# Substitutions in an antibody Fv against a BolA family regulator

The target is a BolA family transcriptional regulator from a Pelagibacteraceae bacterium.

Target sequence: MNLDNIKILLQDISQFEILEIIDNSAKHKGHTGVENSSTMLTHVELRILNKNNLNKIDIHRTIHKKLDSVFKFGLHSLEIKISNR

Starting Fv, numbered sequentially along each chain: VH: QVQLTESGPGLVAPSQSLSITCTVSGFSLTDYGVHWVRQPPGKGLEWLVVIFPSGSALYNSALKSRLSISKDNSKSQVFLKMNSLQTDDTAMYYCARGVALDYWGQGTTLTVSS VL: DIELTQSPATLSVTPGDSVSLSCRASQSVSFFLHWYQQKSHESPRLLIKYANTRDSGIPSRFSGSGSGTDFTLSINSVETEDFGMYFCQQRTLKGSTFGGGTKLEIK

Here is the predicted structure of the unmutated complex.
């Protein structure tokens, strides 16, 4: 699974803007449970613009609902950074 | 509950345009993308287009020049237009929602015949 | 465009048999492969999403496996209501395609 898979799942979101999708897998290579993952997407950072002043918990819930399937396919970590500007 | 319902003209002459509407309930068009899929009699499924919550769209590349999609979020309606109809456009036309298409309408038949 | 090749085109079985249906993609689709059932005169019904996840309400005798280019839908102990057409579908950033289908029919 790759970054394009994340992009496809997030295409249905309109309530807030996805500014950036970052593959942080290389930064965590060699951590426990992340072996032979050079071809796998294991750590993703999302940078979000909260253009509609939504509750941060609701943003997290929406993203996790859309990305539910990727955790079955090797995603270990999802970091969400929310900006209001 | 989640429902999608297609409506269209039924019978259209060749070279004319198709306009069909998908009316949805039980979910918002700001939360889910909607796809159009067609099926000629006795044949398989052909994906046509998706419109995303943002209003952007992706089209089947072979049909892109003849297709356009739009929506009205407040009316819960998605509109498909197909130009320059030919007899091989005769099919059942379905709308369906999501990335994995978990809900489908019952379809509307289009016959293209002189 | 990504071509999906389903095989066999027709599969004749007796209720109680276990079967496997193949879907092969011309390029990797990762796990973005979905399976649908279509009975005569009905709309398609989602069975398996994202290669291996049953949709809500789908019996446990249906299972999916595979990733990348090779995918399998398995039906353990076919029941009489399972006869019909089965389609696979892929999704990429450029759009989607369906396979040509496999007809599951009574022997």
């Amino acid at each position: 699974m790759n970054l394009d898979n994340i992009k496809i799942l997030l295409q249905d979101i309109s309530q807030f803007e996805i500014l950036e999708i970052i593959d942080n897998s290389a930064k965590h290579k060699g951590h426990t449970g992340v072996e032979n993952s050079s071809t796998m997407l294991t750590h993703v950072e999302l940078r979000i613009l909260n253009k509609n002043n939504l509750n941060k918990i609701d943003i997290h819930r929406t993203i996790h609902k859309k990305l539910d399937s990727v955790f079955k396919f090797g995603l270990h970590s999802l970091e969400i950074k929310i900006s209001n500007r | 509950q989640v429902q999608l319902t297609e409506s269209g003209p039924g019978l259209v002459a060749p070279s004319q345009s198709l306009s069909i509407t998908c009316t949805v309930s039980g979910f918002s068009l700001t939360d889910y993308g909607v796809h159009w899929v067609r099926q000629p009699p006795g044949k398989g499924l052909e994906w046509l287009v998706v419109i995303f919550p943002s209003g952007s769209a992706l089209y089947n590349s072979a049909l892109k020049s003849r297709l356009s999609i739009s929506k009205d979020n407040s009316k819960s309606q998605v509109f498909l237009k197909m130009n320059s109809l030919q007899t091989d456009d005769t099919a059942m036309y379905y709308c369906a929602r999501g990335v994995a298409l978990d809900y489908w309408g019952q379809g509307t038949t289009l016959t293209v015949s002189s | 465009d990504i071509e999906l090749t389903q095989s066999p085109a027709t599969l004749s079985v007796t209720p109680g048999d276990s079967v496997s249906l193949s879907c092969r993609a011309s390029q990797s689709v990762s796990f973005f492969l979905h399976w649908y059932q279509q009975k005569s005169h009905e709309s398609p019904r989602l069975l398996i999403k994202y290669a291996n996840t049953r949709d809500s309400g789908i019996p446990s005798r249906f299972s999916g496996s595979g990733s990348g280019t090779d995918f399998t839908l398995s039906i353990n102990s076919v029941e009489t209501e399972d006869f019909g057409m089965y389609f696979c579908q892929q999704r990429t950033l450029k759009g989607s395609t369906f396979g040509g289908g496999t007809k599951l029919e009574i022997k």

All structures and outcomes here are computed predictions, and none has been checked by experiment.

## Light Phe32Met

Can methionine replace an aromatic ring in CDR-L1? Light Phe32Met is predicted to be advantageous. The phenylalanine lies against target Asn5, Ile8 and Leu9, while the methionine keeps only Ile8. A flexible side chain may fit this helix more comfortably, but the contacts alone do not explain the gain. This variant becomes the parent, the design on which further substitutions are made.

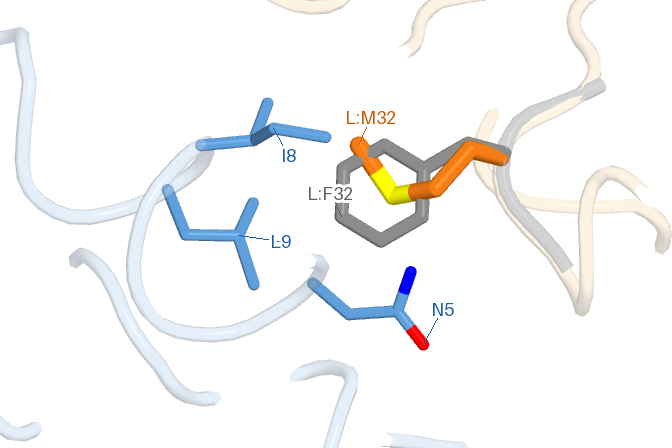
Light Phe32Met beside target Asn5, Ile8 and Leu9, with the old side chain gray, the new one orange and the target's residues blue. These views use one predicted model apiece and draw its polar contacts as dashes; only those that persist from model to model count as bonds in the text.

## Heavy Phe52Asn

What does a small polar residue do in CDR-H2? Heavy Phe52Asn is predicted to be severely damaging. Phenylalanine rests against target Gln11, which asparagine hardly reaches, and the backbone hydrogen bond from heavy Asp31 to target Lys66 also disappears. Although glutamine is polar, it seems to benefit here from a broad nonpolar neighbor.

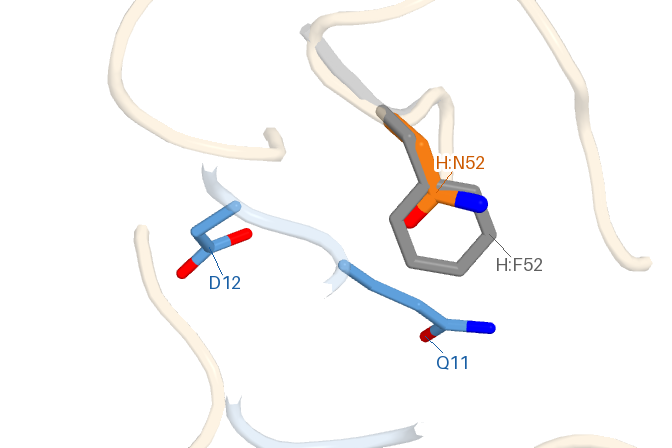
Heavy Phe52Asn with target Gln11 and Asp12.

## Heavy Thr30Ile + heavy Phe52Leu

How do two branched hydrophobic residues fare? Heavy Thr30Ile + heavy Phe52Leu is predicted to be tolerated, and the parent stays. Leucine preserves the packing against target Gln11. Isoleucine keeps backbone hydrogen bonding to target Ser14 and adds contact with Gln15. Heavy position 52 may therefore need nonpolar bulk more than a ring, although the two substitutions could offset each other.

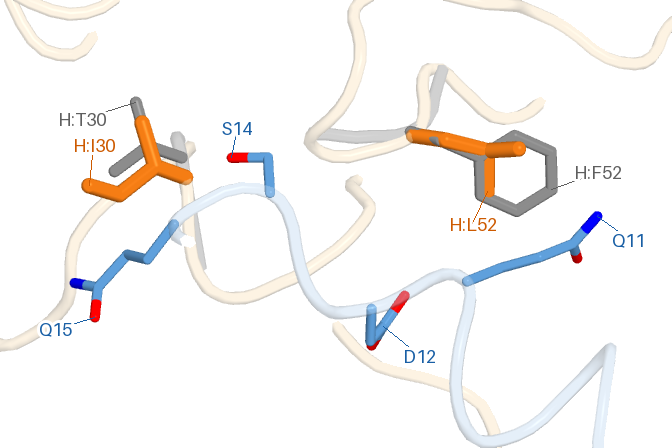
Heavy Thr30Ile + heavy Phe52Leu with target Gln11, Asp12, Ser14 and Gln15.

## Heavy Tyr32Met + light Arg91Leu

What happens when CDR-H1 and CDR-L3 each exchange a polar group for a nonpolar one? The prediction for heavy Tyr32Met + light Arg91Leu is strongly damaging. Leucine still meets target Ile8 but cannot make arginine's hydrogen bond to Gln11. Heavy residue 32 only grazes the target in either form, though neighboring heavy Asp31 loses its bond to target Lys66. Either substitution could contribute.

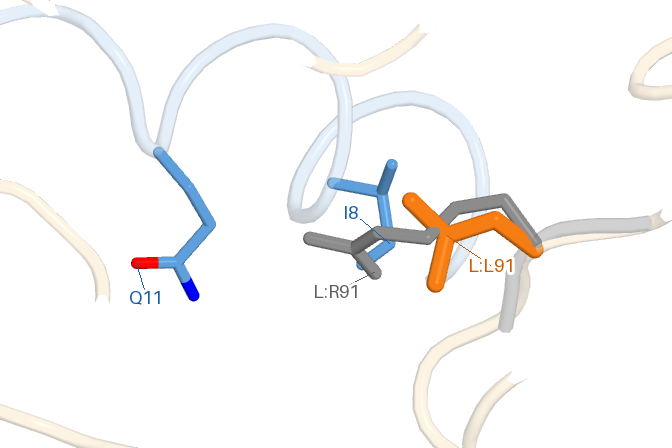
Light Arg91Leu with target Ile8 and Gln11.

## Heavy Asp31Glu + light Phe31Thr

Does a longer acid in CDR-H1 go with a smaller residue in CDR-L1? Heavy Asp31Glu + light Phe31Thr is predicted to do serious damage. Glutamate retains the backbone bond to target Lys66 but drops the hydrogen bond to Gln15. Light Phe31 spans target Met1, Asn5, Val70 and Phe73, whereas threonine reaches only Phe73. Both losses are plausible causes.

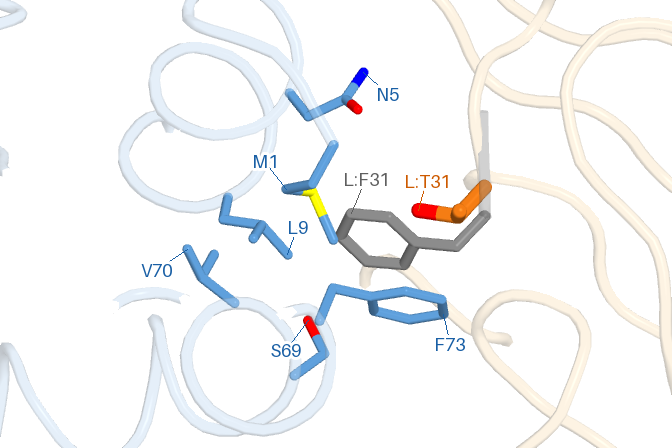
Light Phe31Thr among target Met1, Asn5, Val70 and Phe73.

## Light Phe31Leu

How does leucine alone do at that light-chain position? Light Phe31Leu is predicted to be damaging. It holds on to target Met1 and Phe73 but gives up Asn5 and Val70, and new contacts elsewhere do not make up the difference. A broad ring probably covers this mostly nonpolar patch, which includes two helices, better than a branched chain can.

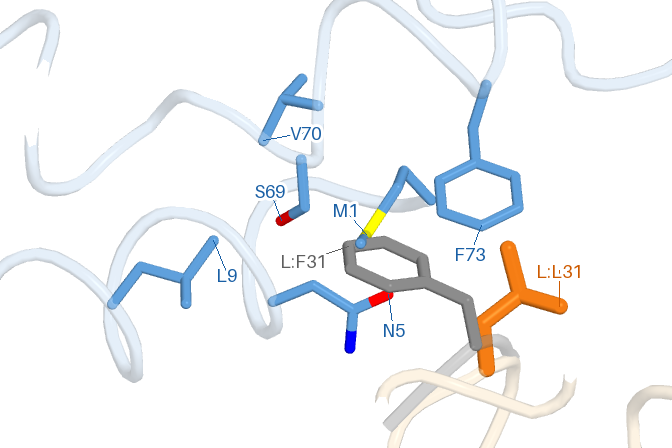
Light Phe31Leu among target Met1, Asn5, Val70 and Phe73.

## Heavy Pro53Asp + light Phe31Trp

What about a larger ring there, together with an acid in CDR-H2? Heavy Pro53Asp + light Phe31Trp is predicted to be severely damaging. The complex cannot be modelled reliably, so there are no new contacts to interpret. Proline sits against target Asp12, which might repel an aspartate, and tryptophan might crowd the patch that phenylalanine covers. Both explanations are conjecture.

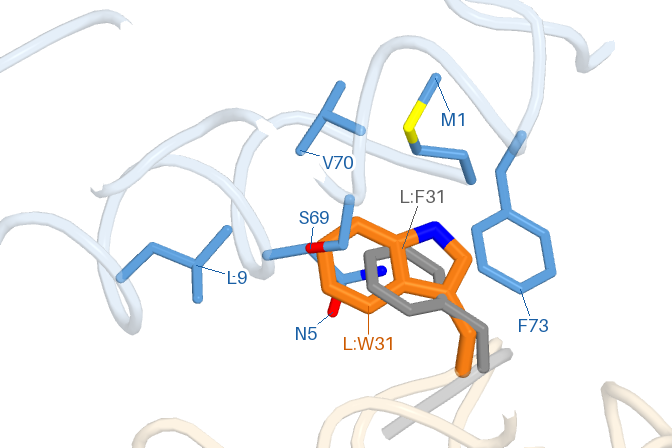
Light Phe31Trp with target Met1, Asn5, Val70 and Phe73.

## Heavy Gly33Tyr

What comes of adding a side chain in CDR-H1? Heavy Gly33Tyr comes out as highly damaging in the prediction. Glycine's backbone hydrogen bond to target Asp12 gives way to bonds with Gln11 and the Ile8 backbone, plus packing against Gln11 and Asp12. Meanwhile, heavy Asp31 loses its bonds to target Gln15 and Lys66. The ring apparently gains its contacts by displacing the surrounding loop.

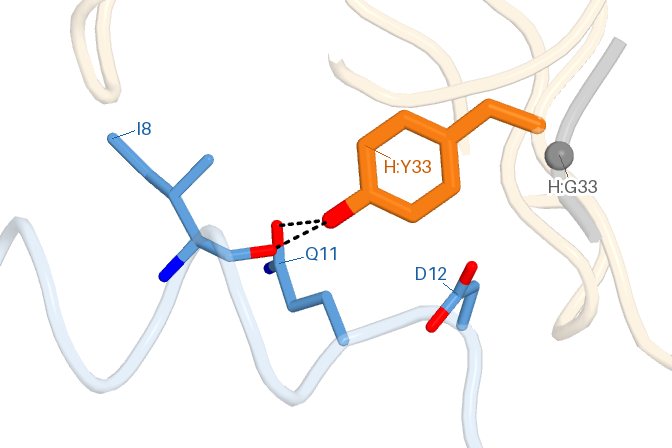
Heavy Gly33Tyr with target Ile8, Gln11 and Asp12.

## Light Tyr50Phe

Does this CDR-L2 tyrosine need its hydroxyl? Light Tyr50Phe is predicted to be tolerated, with essentially no change. Both rings lie against target Leu9 and Ser69, suggesting that the ring does the work. The parent keeps tyrosine.

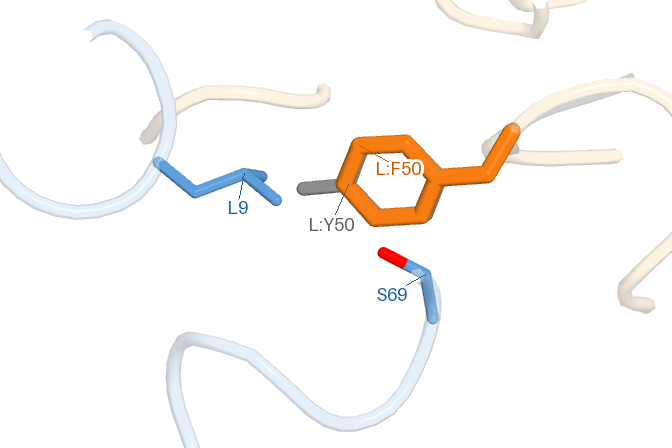
Light Tyr50Phe with target Leu9 and Ser69.

## Heavy Val99Ile + light Phe31Tyr

Is there room for an extra carbon in CDR-H3 and a hydroxyl in CDR-L1? Heavy Val99Ile + light Phe31Tyr is predicted to be advantageous. Where valine only brushes target Ile8, Leu9 and Asp12, isoleucine packs against them. Tyrosine retains target Met1, Asn5 and Phe73, and trades Val70 for packing and a hydrogen bond with Ser69. Both changes look useful, but their shares cannot be separated. The pair enters the parent.

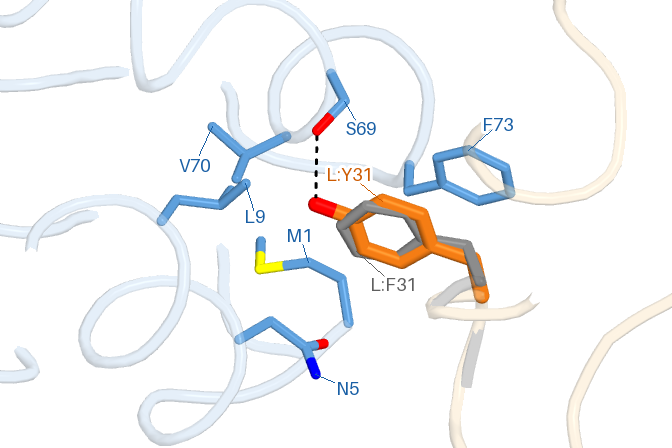
Light Phe31Tyr among target Met1, Asn5, Ser69, Val70 and Phe73.

## Heavy Ser54Thr

What difference does one methyl group make in CDR-H2? An advantage is predicted for heavy Ser54Thr. Serine scarcely meets target Ser14, while threonine settles against it, probably filling a small gap beside this target loop without giving up a hydroxyl. The substitution is carried forward.

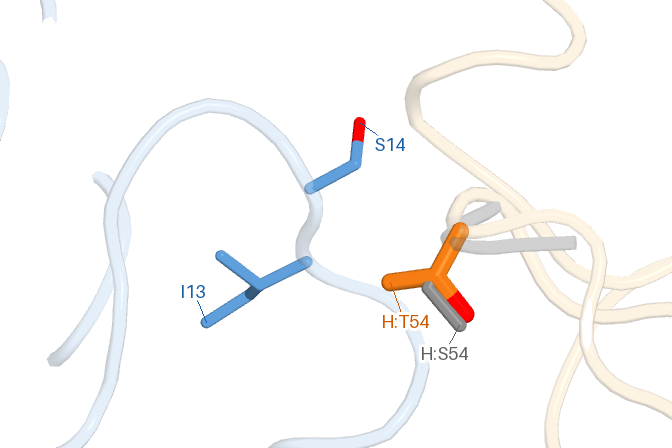
Heavy Ser54Thr with target Ile13 and Ser14.

## Heavy Thr30Leu + light Asn52Ser

How does leucine in CDR-H1 combine with serine in CDR-L2? Heavy Thr30Leu + light Asn52Ser is predicted to be neutral and is not kept. The bond from heavy residue 30 to target Ser14 survives, as a backbone interaction can when the side chain changes. Light Asn52 only skims target Phe73, whereas serine hydrogen bonds to target Lys72, with no evident net benefit.

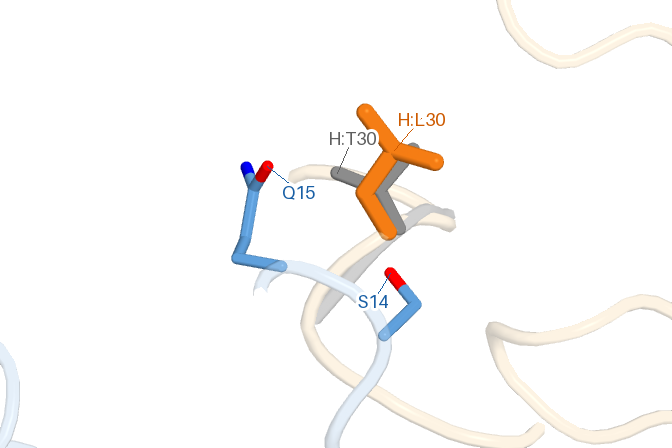
Heavy Thr30Leu with target Ser14 and Gln15.

## Light Thr53Tyr + light Leu93Asn

Can the light chain use a ring in CDR-L2 and an amide in CDR-L3? Light Thr53Tyr + light Leu93Asn is predicted to be strongly damaging. Leucine nestles against target Asp4, Lys7 and Ile8, but asparagine makes only glancing contact with Asp4 and Ile8. Light residue 53 stays at the fringe, near target Lys72. The lost leucine packing is the likelier cause, though no variant isolates it.

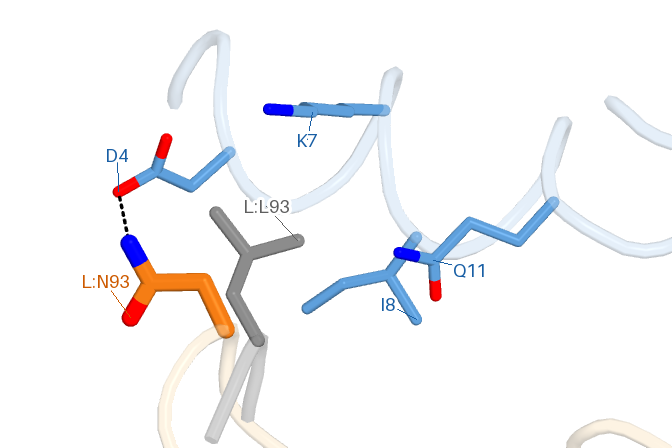
Light Leu93Asn with target Asp4, Lys7, Ile8 and Gln11.

## Light Arg91Leu

What does this CDR-L3 substitution do by itself? On the current parent, light Arg91Leu is predicted to be damaging. Again its contact with target Ile8 remains and the hydrogen bond to Gln11 goes. Heavy Ile99 and light Met32 also lose their packing against target Ile8, so arginine may both supply a polar bond and help seat the helix.

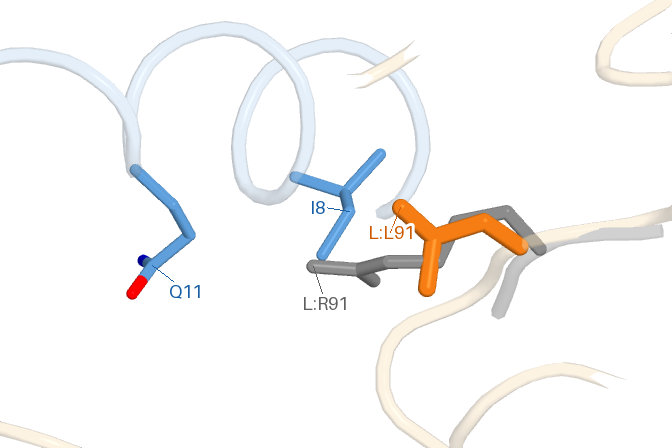
Light Arg91Leu beside target Ile8 and Gln11.

## Heavy Ala57Thr + light Asn52Ser

Does the CDR-L2 serine behave differently with another partner? Heavy Ala57Thr + light Asn52Ser is predicted to be tolerated, leaving the parent in place. Neither residue at heavy position 57 has a lasting contact with the target. Serine again swaps a faint touch on target Phe73 for a bond to Lys72, which may add little because water can also satisfy a lysine.

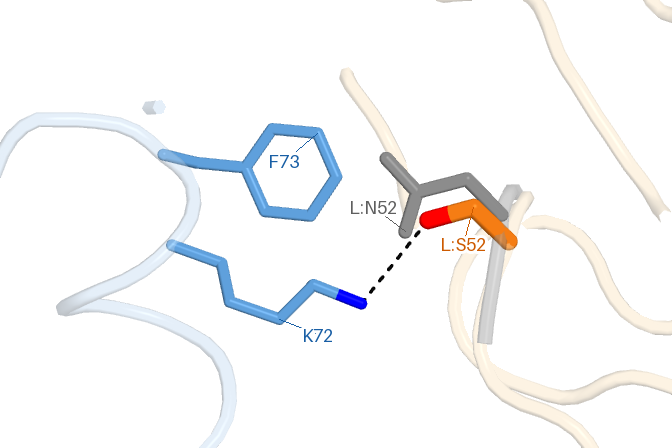
Light Asn52Ser with target Lys72 and Phe73.

## Light Phe31Tyr + light Phe32Met + heavy Ser54Thr + heavy Val99Ile

The best design carries these four substitutions. Together they are predicted to be highly advantageous over the starting Fv, and the interface is modelled with confidence.

Final sequence: VH: QVQLTESGPGLVAPSQSLSITCTVSGFSLTDYGVHWVRQPPGKGLEWLVVIFPTGSALYNSALKSRLSISKDNSKSQVFLKMNSLQTDDTAMYYCARGIALDYWGQGTTLTVSS VL: DIELTQSPATLSVTPGDSVSLSCRASQSVSYMLHWYQQKSHESPRLLIKYANTRDSGIPSRFSGSGSGTDFTLSINSVETEDFGMYFCQQRTLKGSTFGGGTKLEIK

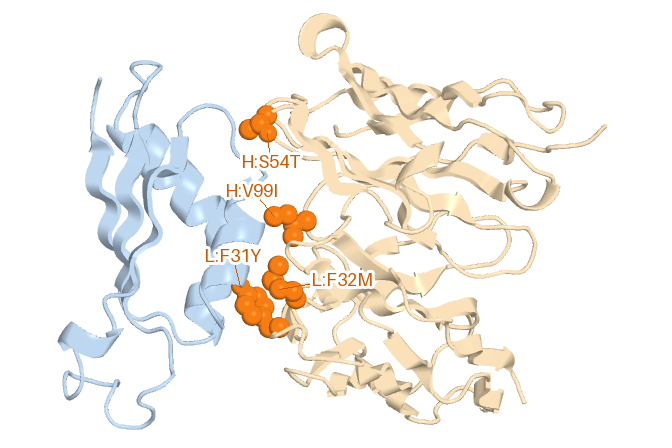
The final complex, with the target pale blue, the binder pale orange and the substituted side chains as orange spheres.

## What this target wants from a binder

The predictions favor nonpolar coverage of the target helix around Ile8 and Leu9. Heavy Ile99 and light Leu93 provide it, along with light Met32, which reaches target Asn5, Ile8 and Leu9 in the final model. Either tyrosine or phenylalanine serves at light 50. Light 31 appears to suit a single aromatic ring across target Met1, Asn5 and Phe73, with tyrosine adding a bond to Ser69.

Target Gln11 is best served by a long hydrogen-bond donor at light 91 and hydrophobic bulk at heavy 52. Along the following target loop, the models favor threonine at heavy 54, retain proline at heavy 53, and preserve backbone bonds from heavy 30 and Gly33.

The predictions argue against bulk at heavy 33, shrinking light 31, removing light Arg91 and, less certainly for the latter, putting asparagine at heavy 52 or light 93. They favor modest changes that refine existing packing, since a new hydrogen bond alone does not ensure a better design.